# Fitting a minibinder to a plant ADP-ribosylation factor

A methionine sits at the heart of this site, on a strand of the target, where its flexible, greasy side chain meets both a strand and the helix of the starting binder. The target is an ADP-ribosylation factor from flowering plants, a small GTPase involved in membrane traffic.

Target: MGLSFGKVFSRLFAKKEMRILMVGLDAAGKTTILYKLKLGEIVTTIPTIGFNVETVEYKNISFTVWDVGGQDKIRPLWRHYFQNTQGLIFVVDSNDRDRVVEARDELHRMLNEVCDELSESVLLVFANKQDLPNAMNAAEITDRLGLHSLRQRHWYIQSTCATSGEGLYEGLDWLSNNISSKGY

Starting binder, 65 residues: PPPSRIRVKVDVPPYPDEGGRDWLFVVLTFTFPPDDDDDDVEERVFSILRSLVRFFLDLLDEASQ

A model of the two together, with the target as the first chain:
Amino acid sequence: MGLSFGKVFSRLFAKKEMRILMVGLDAAGKTTILYKLKLGEIVTTIPTIGFNVETVEYKNISFTVWDVGGQDKIRPLWRHYFQNTQGLIFVVDSNDRDRVVEARDELHRMLNEVCDELSESVLLVFANKQDLPNAMNAAEITDRLGLHSLRQRHWYIQSTCATSGEGLYEGLDWLSNNISSKGY
Amino acid sequence: PPPSRIRVKVDVPPYPDEGGRDWLFVVLTFTFPPDDDDDDVEERVFSILRSLVRFFLDLLDEASQ
Repeated sequence: MGLSFGKVFSRLFAKKEMRILMVGLDAAGKTTILYKLKLGEIVTTIPTIGFNVETVEYKNISFTVWDVGGQDKIRPLWRHYFQNTQGLIFVVDSNDRDRVVEARDELHRMLNEVCDELSESVLLVFANKQDLPNAMNAAEITDRLGLHSLRQRHWYIQSTCATSGEGLYEGLDWLSNNISSKGY
Repeated sequence: PPPSRIRVKVDVPPYPDEGGRDWLFVVLTFTFPPDDDDDDVEERVFSILRSLVRFFLDLLDEASQ
């Protein structure tokens, strides 16, 4: 199914740890994501056999939510989490032309502020909601996000449809094949 | 007693709030058990990652209404 999965993941398995950062613009999703992640612990109920691989893989999920005010306190915390990150998944709403500039500004601000910590990571952009009739296509998103200006970053943009999940496998396949390709 | 399992730590760090922007940052840390030479671990990791990313996309879609 996925090409080279064993080769890429075998290198990461030798380190016993893989870290993926997911980033998206959301006005109220933090509370919702925490609630639904607790439901994910419920689905990992298969105790001993693992016949349902997705269910077993959700077992032992832990949550940490920080209650720290002020951006000056948040930025050092970001540097901590970005260290040793192998992949960055950045999700943009392709139908939200009003906020694409905010997405560009945040992506570039994040990459500039933690450039050293993210130096080995690859960037996967999901251009989500591509099924909508007026959505910006992947080429327009690439331009508006300024991805071509990221000369020292290995990146890829993948169109996705959130309701069907289309494009998700393809994007993650690229990510897994490219996580450890930097500097070699 | 169950076999060794892939562990997933999900961190939701504080997001910058200056300027009125709401960003979700979710950090997935996969930790692999000591008996880690079997063939299906890669498929398990990919399956978990796909499920969590799908979950994240669904959340962003719901929030964007």

Every structure and every effect on binding here comes from computation, not a laboratory test. The binder has two strands that pair with the target's backbone, a loop between them, and a helix. Each mutant is built on the running best and compared with it.

Mutant 1. W23G/V27I/E42D/L49F on the target: probable impairment, and a large one. No reliable pose emerges. The binder's W23, at the start of its second strand, had nestled among target V23, G24, L25, F90, E102, A103 and E106. Glycine leaves that space empty and loosens the backbone. That is a plausible cause, though the other edits also alter residues touching the target.

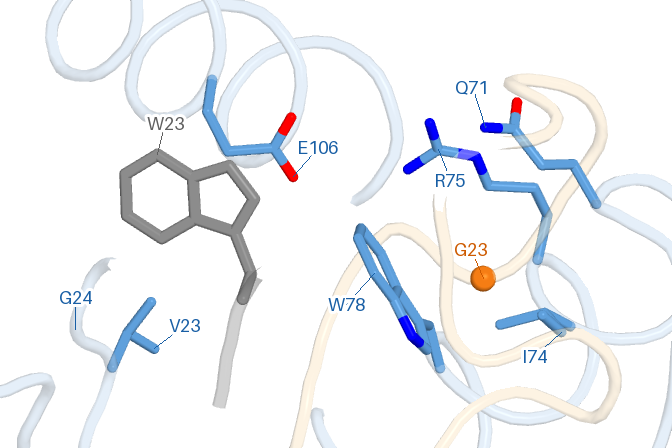
W23G laid onto the earlier pose near target V23, G24 and E106, with the old side chain gray, the new one orange and target residues blue. In every panel, a dashed line is a polar contact in that particular model; a bond that most other predictions lack is treated as absent in the text.

Mutant 2. When introduced into this binder, D11E/L28Q/L49F/L52G is predicted to impair binding severely. The complex can no longer be placed with confidence. Binder L28, on the second strand, had rested against target M22, the central methionine, and glutamine brings a polar group to that oily contact. Glycine at 52 may also weaken the binder's helix.

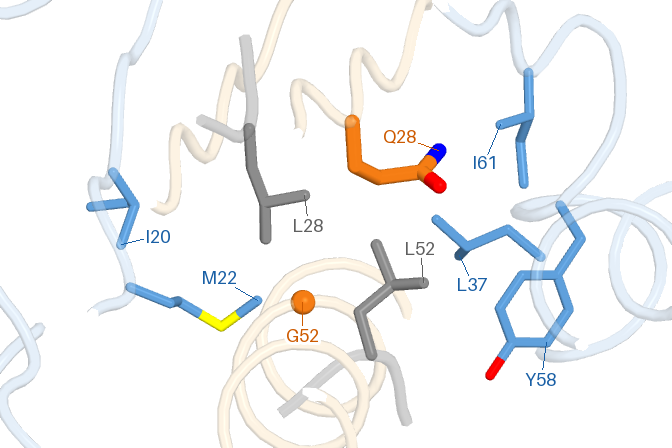
L28Q and L52G laid onto the earlier pose, with target I20, M22 and L37.

Mutant 3. The predicted binding outlook for D11E/L24I/D36S/D58S is strongly negative. Again the pose is uncertain. Binder D36 and D58 had little or no contact with the target, while D11 lay against target Y81 and L24 paired with the backbone of target G24. Isoleucine branches closer to the backbone than leucine and might fit differently, but these contacts don't explain so large a drop.

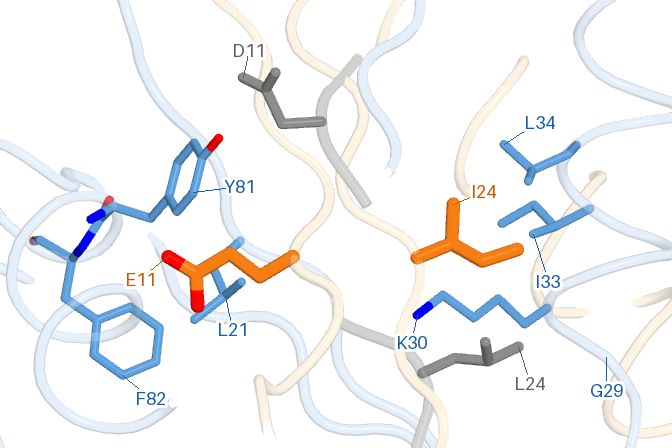
L24I and D11E laid onto the earlier pose, with target K30, I33 and Y81.

Mutant 4. Next is the F55V/F56Y/L59V/A63V variant, and the computed verdict is an improved binder. All these edits lie in the helix. Binder Y56 keeps the phenylalanine's contacts with target M22, V23, I33 and V91 and adds hydrogen bonds to the backbone of target V23 and G24. A tyrosine can suit such a spot, with its ring against nonpolar side chains and its hydroxyl reaching the main chain. Binder V59 adds target G29 and T32 to its contacts with I33 and K36, V55 trades target L37 for K36, and V63 only grazes the surface. The pose also shifts, changing the first strand's pairing, so the credit belongs to the set. This becomes the running best.

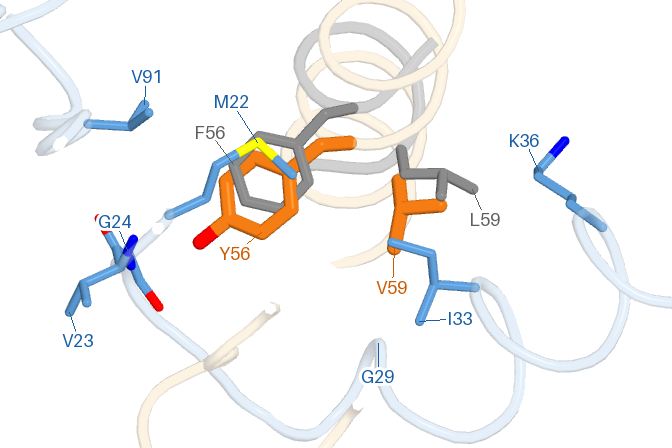
F56Y and L59V, with target M22, V23, G24, G29 and I33.

Mutant 5. If D22I/L24F/L52E/D61L is engineered into the running best, the target is expected to find it a far looser partner. No dependable pose remains. Binder L52 had leaned on target F63, an unpromising neighbor for a charged glutamate, and D61 had made a hydrogen bond to target N128 that a leucine side chain cannot. A ring at binder position 24 may also crowd target K30.

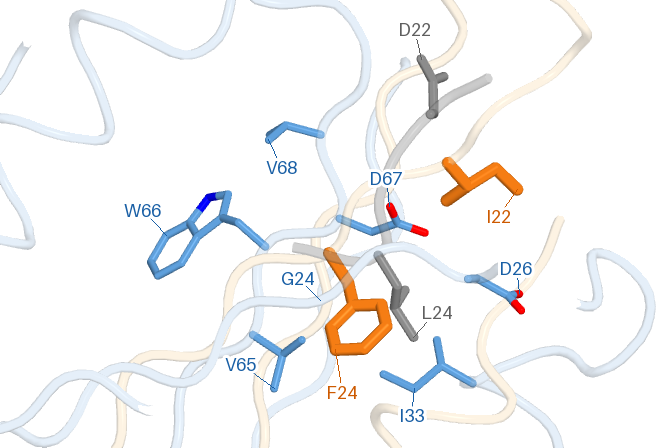
L24F and D22I, with target G24, D26 and I33.

Mutant 6. For D11E/F32W/R44I/V53A, the predicted call is much reduced binding. Binder W32, ending the second strand, reaches target F9 and M18, and E11 adds target W66. In the helix, however, A53 keeps only target M22, giving up the valine's contacts with L168 and L172. Binder V26 and L28 also lose target M22, and Y56 loses its bond to target V23. Thinner packing around the methionine may outweigh the gains.

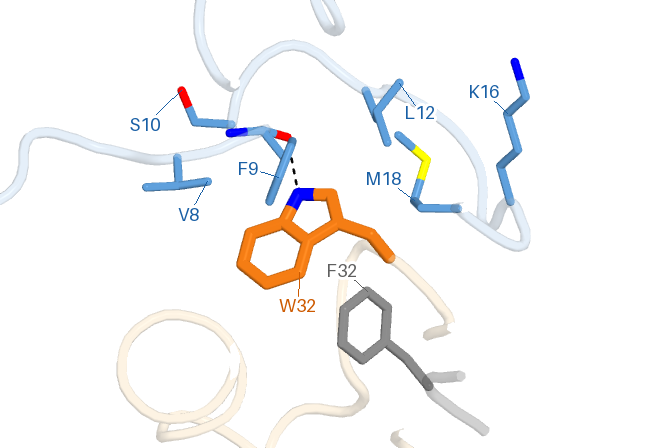
F32W, with the old binder laid onto the new pose, near target F9, K16 and M18.

Mutant 7. D22P/V63I on the target: probably a wash. Binder P22, in the loop, still touches target A27, while its backbone hydrogen bond moves from A27 to D26. At the helix's end, I63 settles against target D26, which valine only brushed. Both positions seem to have some latitude, but neither edit is carried forward.

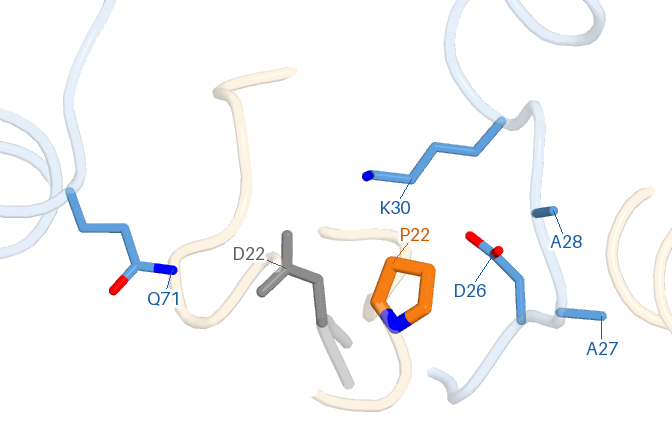
D22P, with target D26, A27 and A28.

Mutant 8. Introducing P16R/F32W is predicted to improve binding. In the binder's loop, proline had rested on target I74 and W78; arginine instead forms a salt bridge with target D72, a natural partner for its long, positive side chain. Binder W32 keeps the backbone pairing with target K16 and spreads its larger ring over E17 and M18 too. F32W also appeared in mutant 6, so its companions evidently matter, and neither edit is tested alone. Both join the running best.

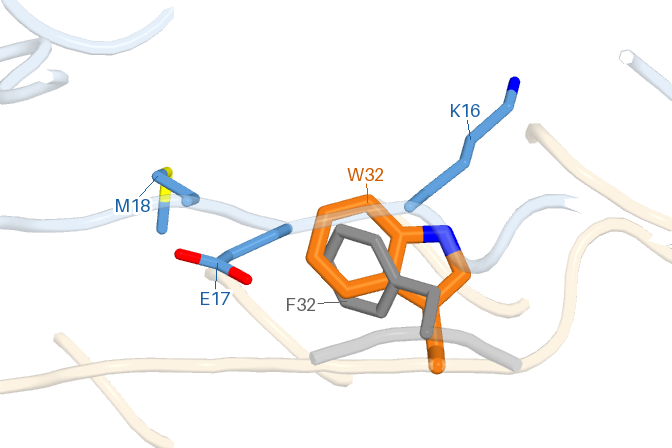
F32W, with target K16, E17 and M18.

Mutant 9. The computed outlook for S4E/T29D is sharply negative for binding. The pose becomes unreliable. Binder S4 had hydrogen-bonded to target E57, while T29 touched target E17 and hydrogen-bonded to R19. Each edit replaces a neutral hydroxyl with an acid near a target glutamate, so repulsion is a reasonable suspect.

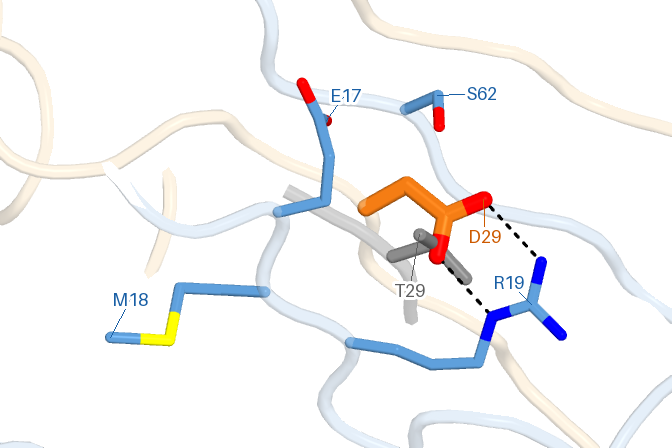
T29D, with target E17 and R19.

Mutant 10. The D11E/V12I variant is predicted to be an equivalent binder. On the first strand, I12 reproduces the valine's contacts with target K30 and L34 and its backbone pairing with W66. Binder E11 keeps target W66 but loses Y81. These conservative edits are not kept, though they suggest that D11E was not the main trouble in mutants 2, 3 and 6.

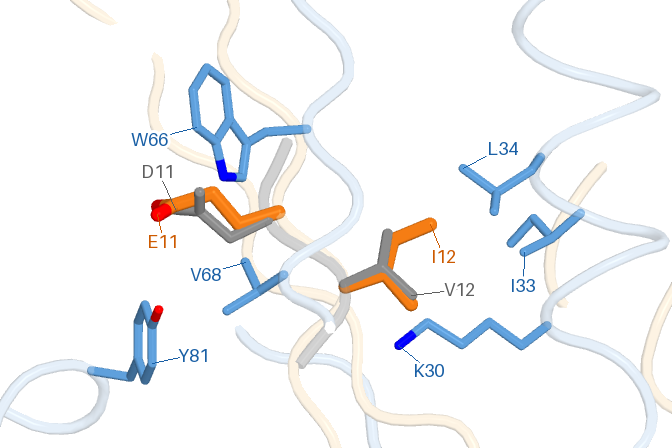
V12I and D11E, with target K30, L34, W66 and Y81.

Mutant 11. With D11F/R16Y/E18D/D22V, the binder is expected to be a much looser partner. It finds no trustworthy pose. Tyrosine at 16 cannot make the salt bridge to target D72, and phenylalanine at 11 brings a bulky ring to where aspartate met target W66 and Y81. Either could contribute, as could the other loop edits.

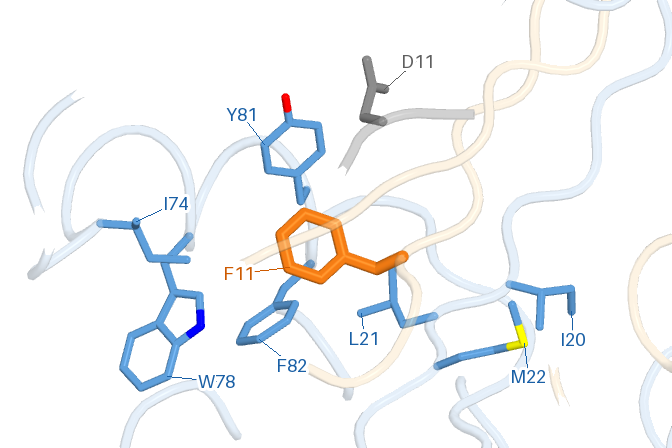
D11F laid onto the earlier pose, with target W78, Y81 and F82.

Mutant 12. The predicted call on D17E/V26I/Y56F/S64N is reduced binding. Binder E17 gains a salt bridge to target R75, and I26 reaches target Y35. But F56, lacking the hydroxyl, loses the bonds to target V23 and G24 along with the I33 contact, and N64 loses the serine's bond to target K129. This fits a useful role for the tyrosine without isolating it.

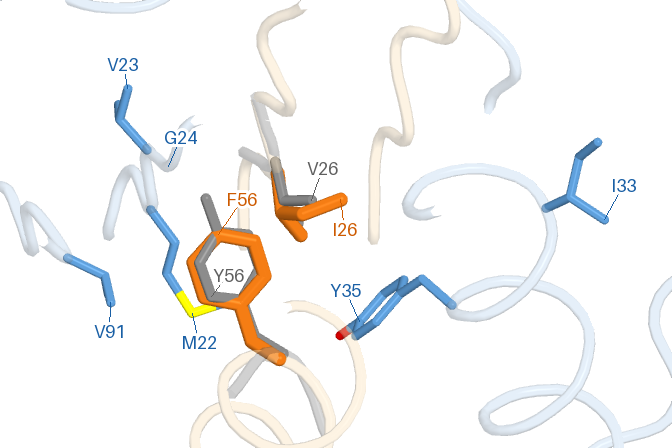
Y56F and V26I, with target M22, V23, G24, I33 and Y35.

Mutant 13. Y15F/R16K/W23F/L24I on the target: probable impairment. The pose shifts. Binder F15 loses the tyrosine's hydrogen bond to target E106, and K16, though still positive, no longer bridges to target D72. The smaller F23 gives up target V23, G24, F90 and A103, while I24 lets go of target G29, K30 and I33. Similar chemistry apparently does not make up for different reach and shape.

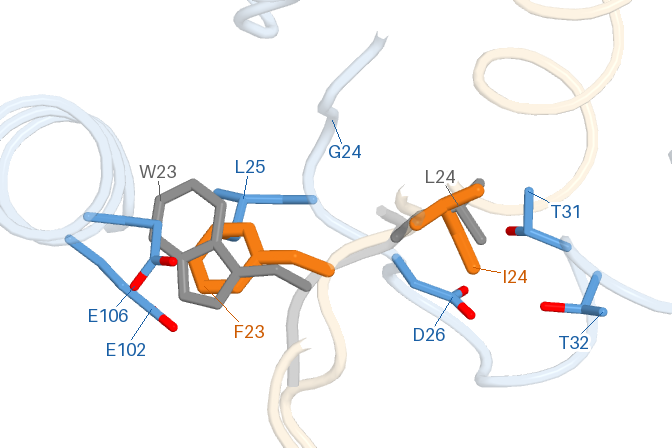
W23F and L24I, with target G24, L25, D26, E102 and E106.

Mutant 14. Once introduced, L28H/V59Y is predicted to impair binding heavily. No convincing pose is found. Binder V59 had fitted against the target helix at G29, T32, I33 and K36, where tyrosine may be too large. Histidine at 28, like glutamine earlier, puts polar atoms where leucine met target M22.

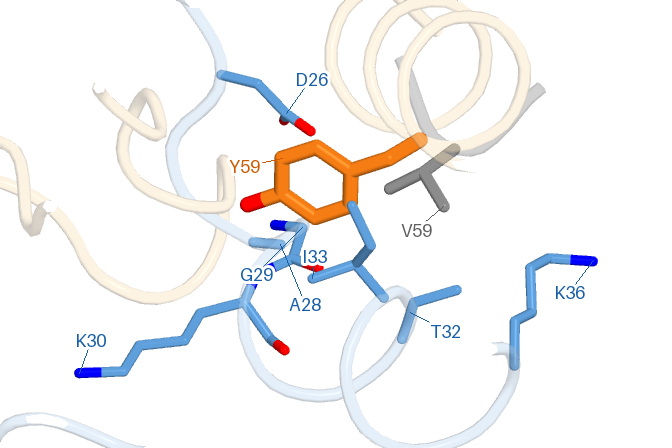
V59Y laid onto the earlier pose, with target G29, T32, I33 and K36.

Mutant 15. For I6S/P14T/L24K/T29R, the predicted binding outlook is very poor. Binder K24 gains a salt bridge to target D26 but abandons G29, K30 and I33. Binder R29 swaps the hydrogen bond to target R19 for a like-charge encounter, T14 loses target V68 and Q71, and S6 loses its pairing with target N60. The new salt bridge seems small compensation.

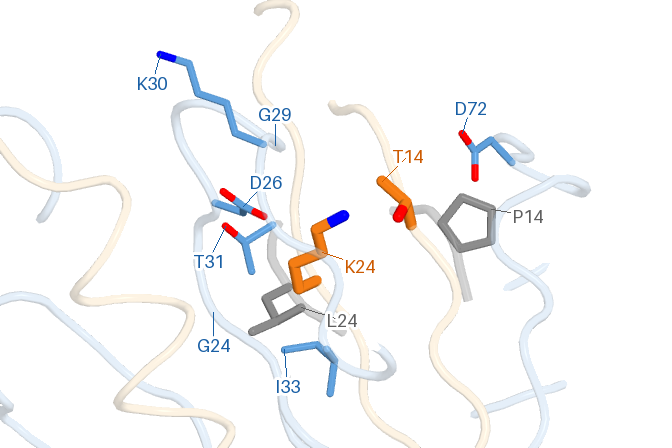
L24K and P14T, with target D26, G29, K30 and I33.

Mutant 16. The computed verdict on the L24Q/T29E/R50W/D61E variant is an impaired binder. Binder Q24 keeps only its backbone pairing with target G24. Binder E29 bridges to target R19 but sits close to E17; with opposite charges on either side, this position may put any charged residue near a like one. In the helix, W50 trades target Y169 for L168, and E61 loses the bond to target N128.

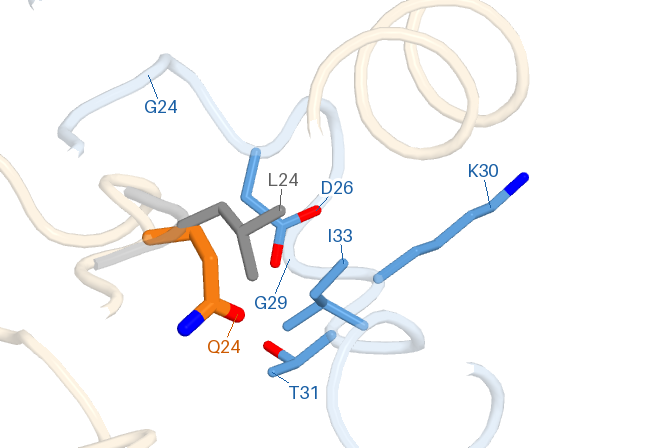
L24Q, with target G24, D26, K30 and I33.

Mutant 17. If V8H/D38Q/L49K/L52I is engineered in, the target is expected to find the binder far looser. The pose is again too uncertain to read. Binder V8 and L52 had both touched target F63, and L49 had covered target I20. Histidine and lysine bring polarity and charge into these nonpolar contacts, which probably costs more than changing D38, a residue with no steady target contact.

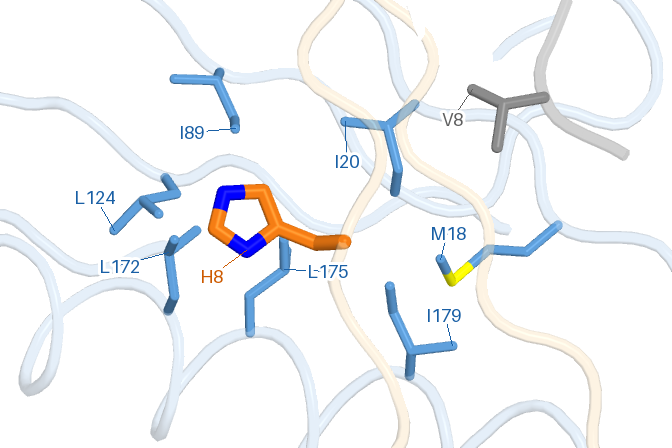
V8H laid onto the earlier pose, with target M18, I20 and L172.

The overall best is mutant 8, which carries P16R/F32W/F55V/F56Y/L59V/A63V. It has a confidently modelled interface and is predicted to bind better than the start.

Final binder: PPPSRIRVKVDVPPYRDEGGRDWLFVVLTFTWPPDDDDDDVEERVFSILRSLVRVYLDVLDEVSQ

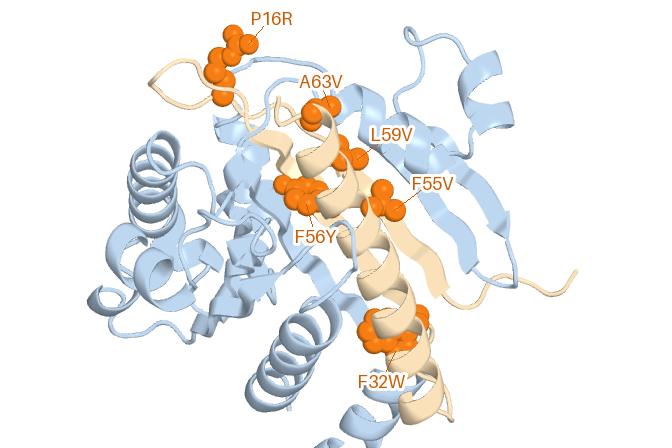
The whole final complex, with the target pale blue, the binder pale orange and side chains that differ from the start as orange spheres.

What does this target want? The predictions favor a binder whose first strand pairs along target N60 to W66 and whose second pairs along target K16 to G24. They favor nonpolar side chains around target I20, M22 and F63, supplied by binder V8, V26, L28, L49, L52 and V53. Binder W23 and L24 fill the space around target G24, while Y56 combines packing with hydrogen bonds to the target's backbone. Compact V59 suits the target helix, and W32 covers target K16 to M18. Among polar contacts, they favor binder Y15 beside target E106, R16 beside target D72, and neutral T29 between target E17 and R19.

Since edits always came in groups, these preferences are inferences. The predictions lean against shrinking binder W23 or V53, replacing L24, putting a large ring at 59, placing a charge at 29, and bringing polar side chains into the greasy patch around the central methionine.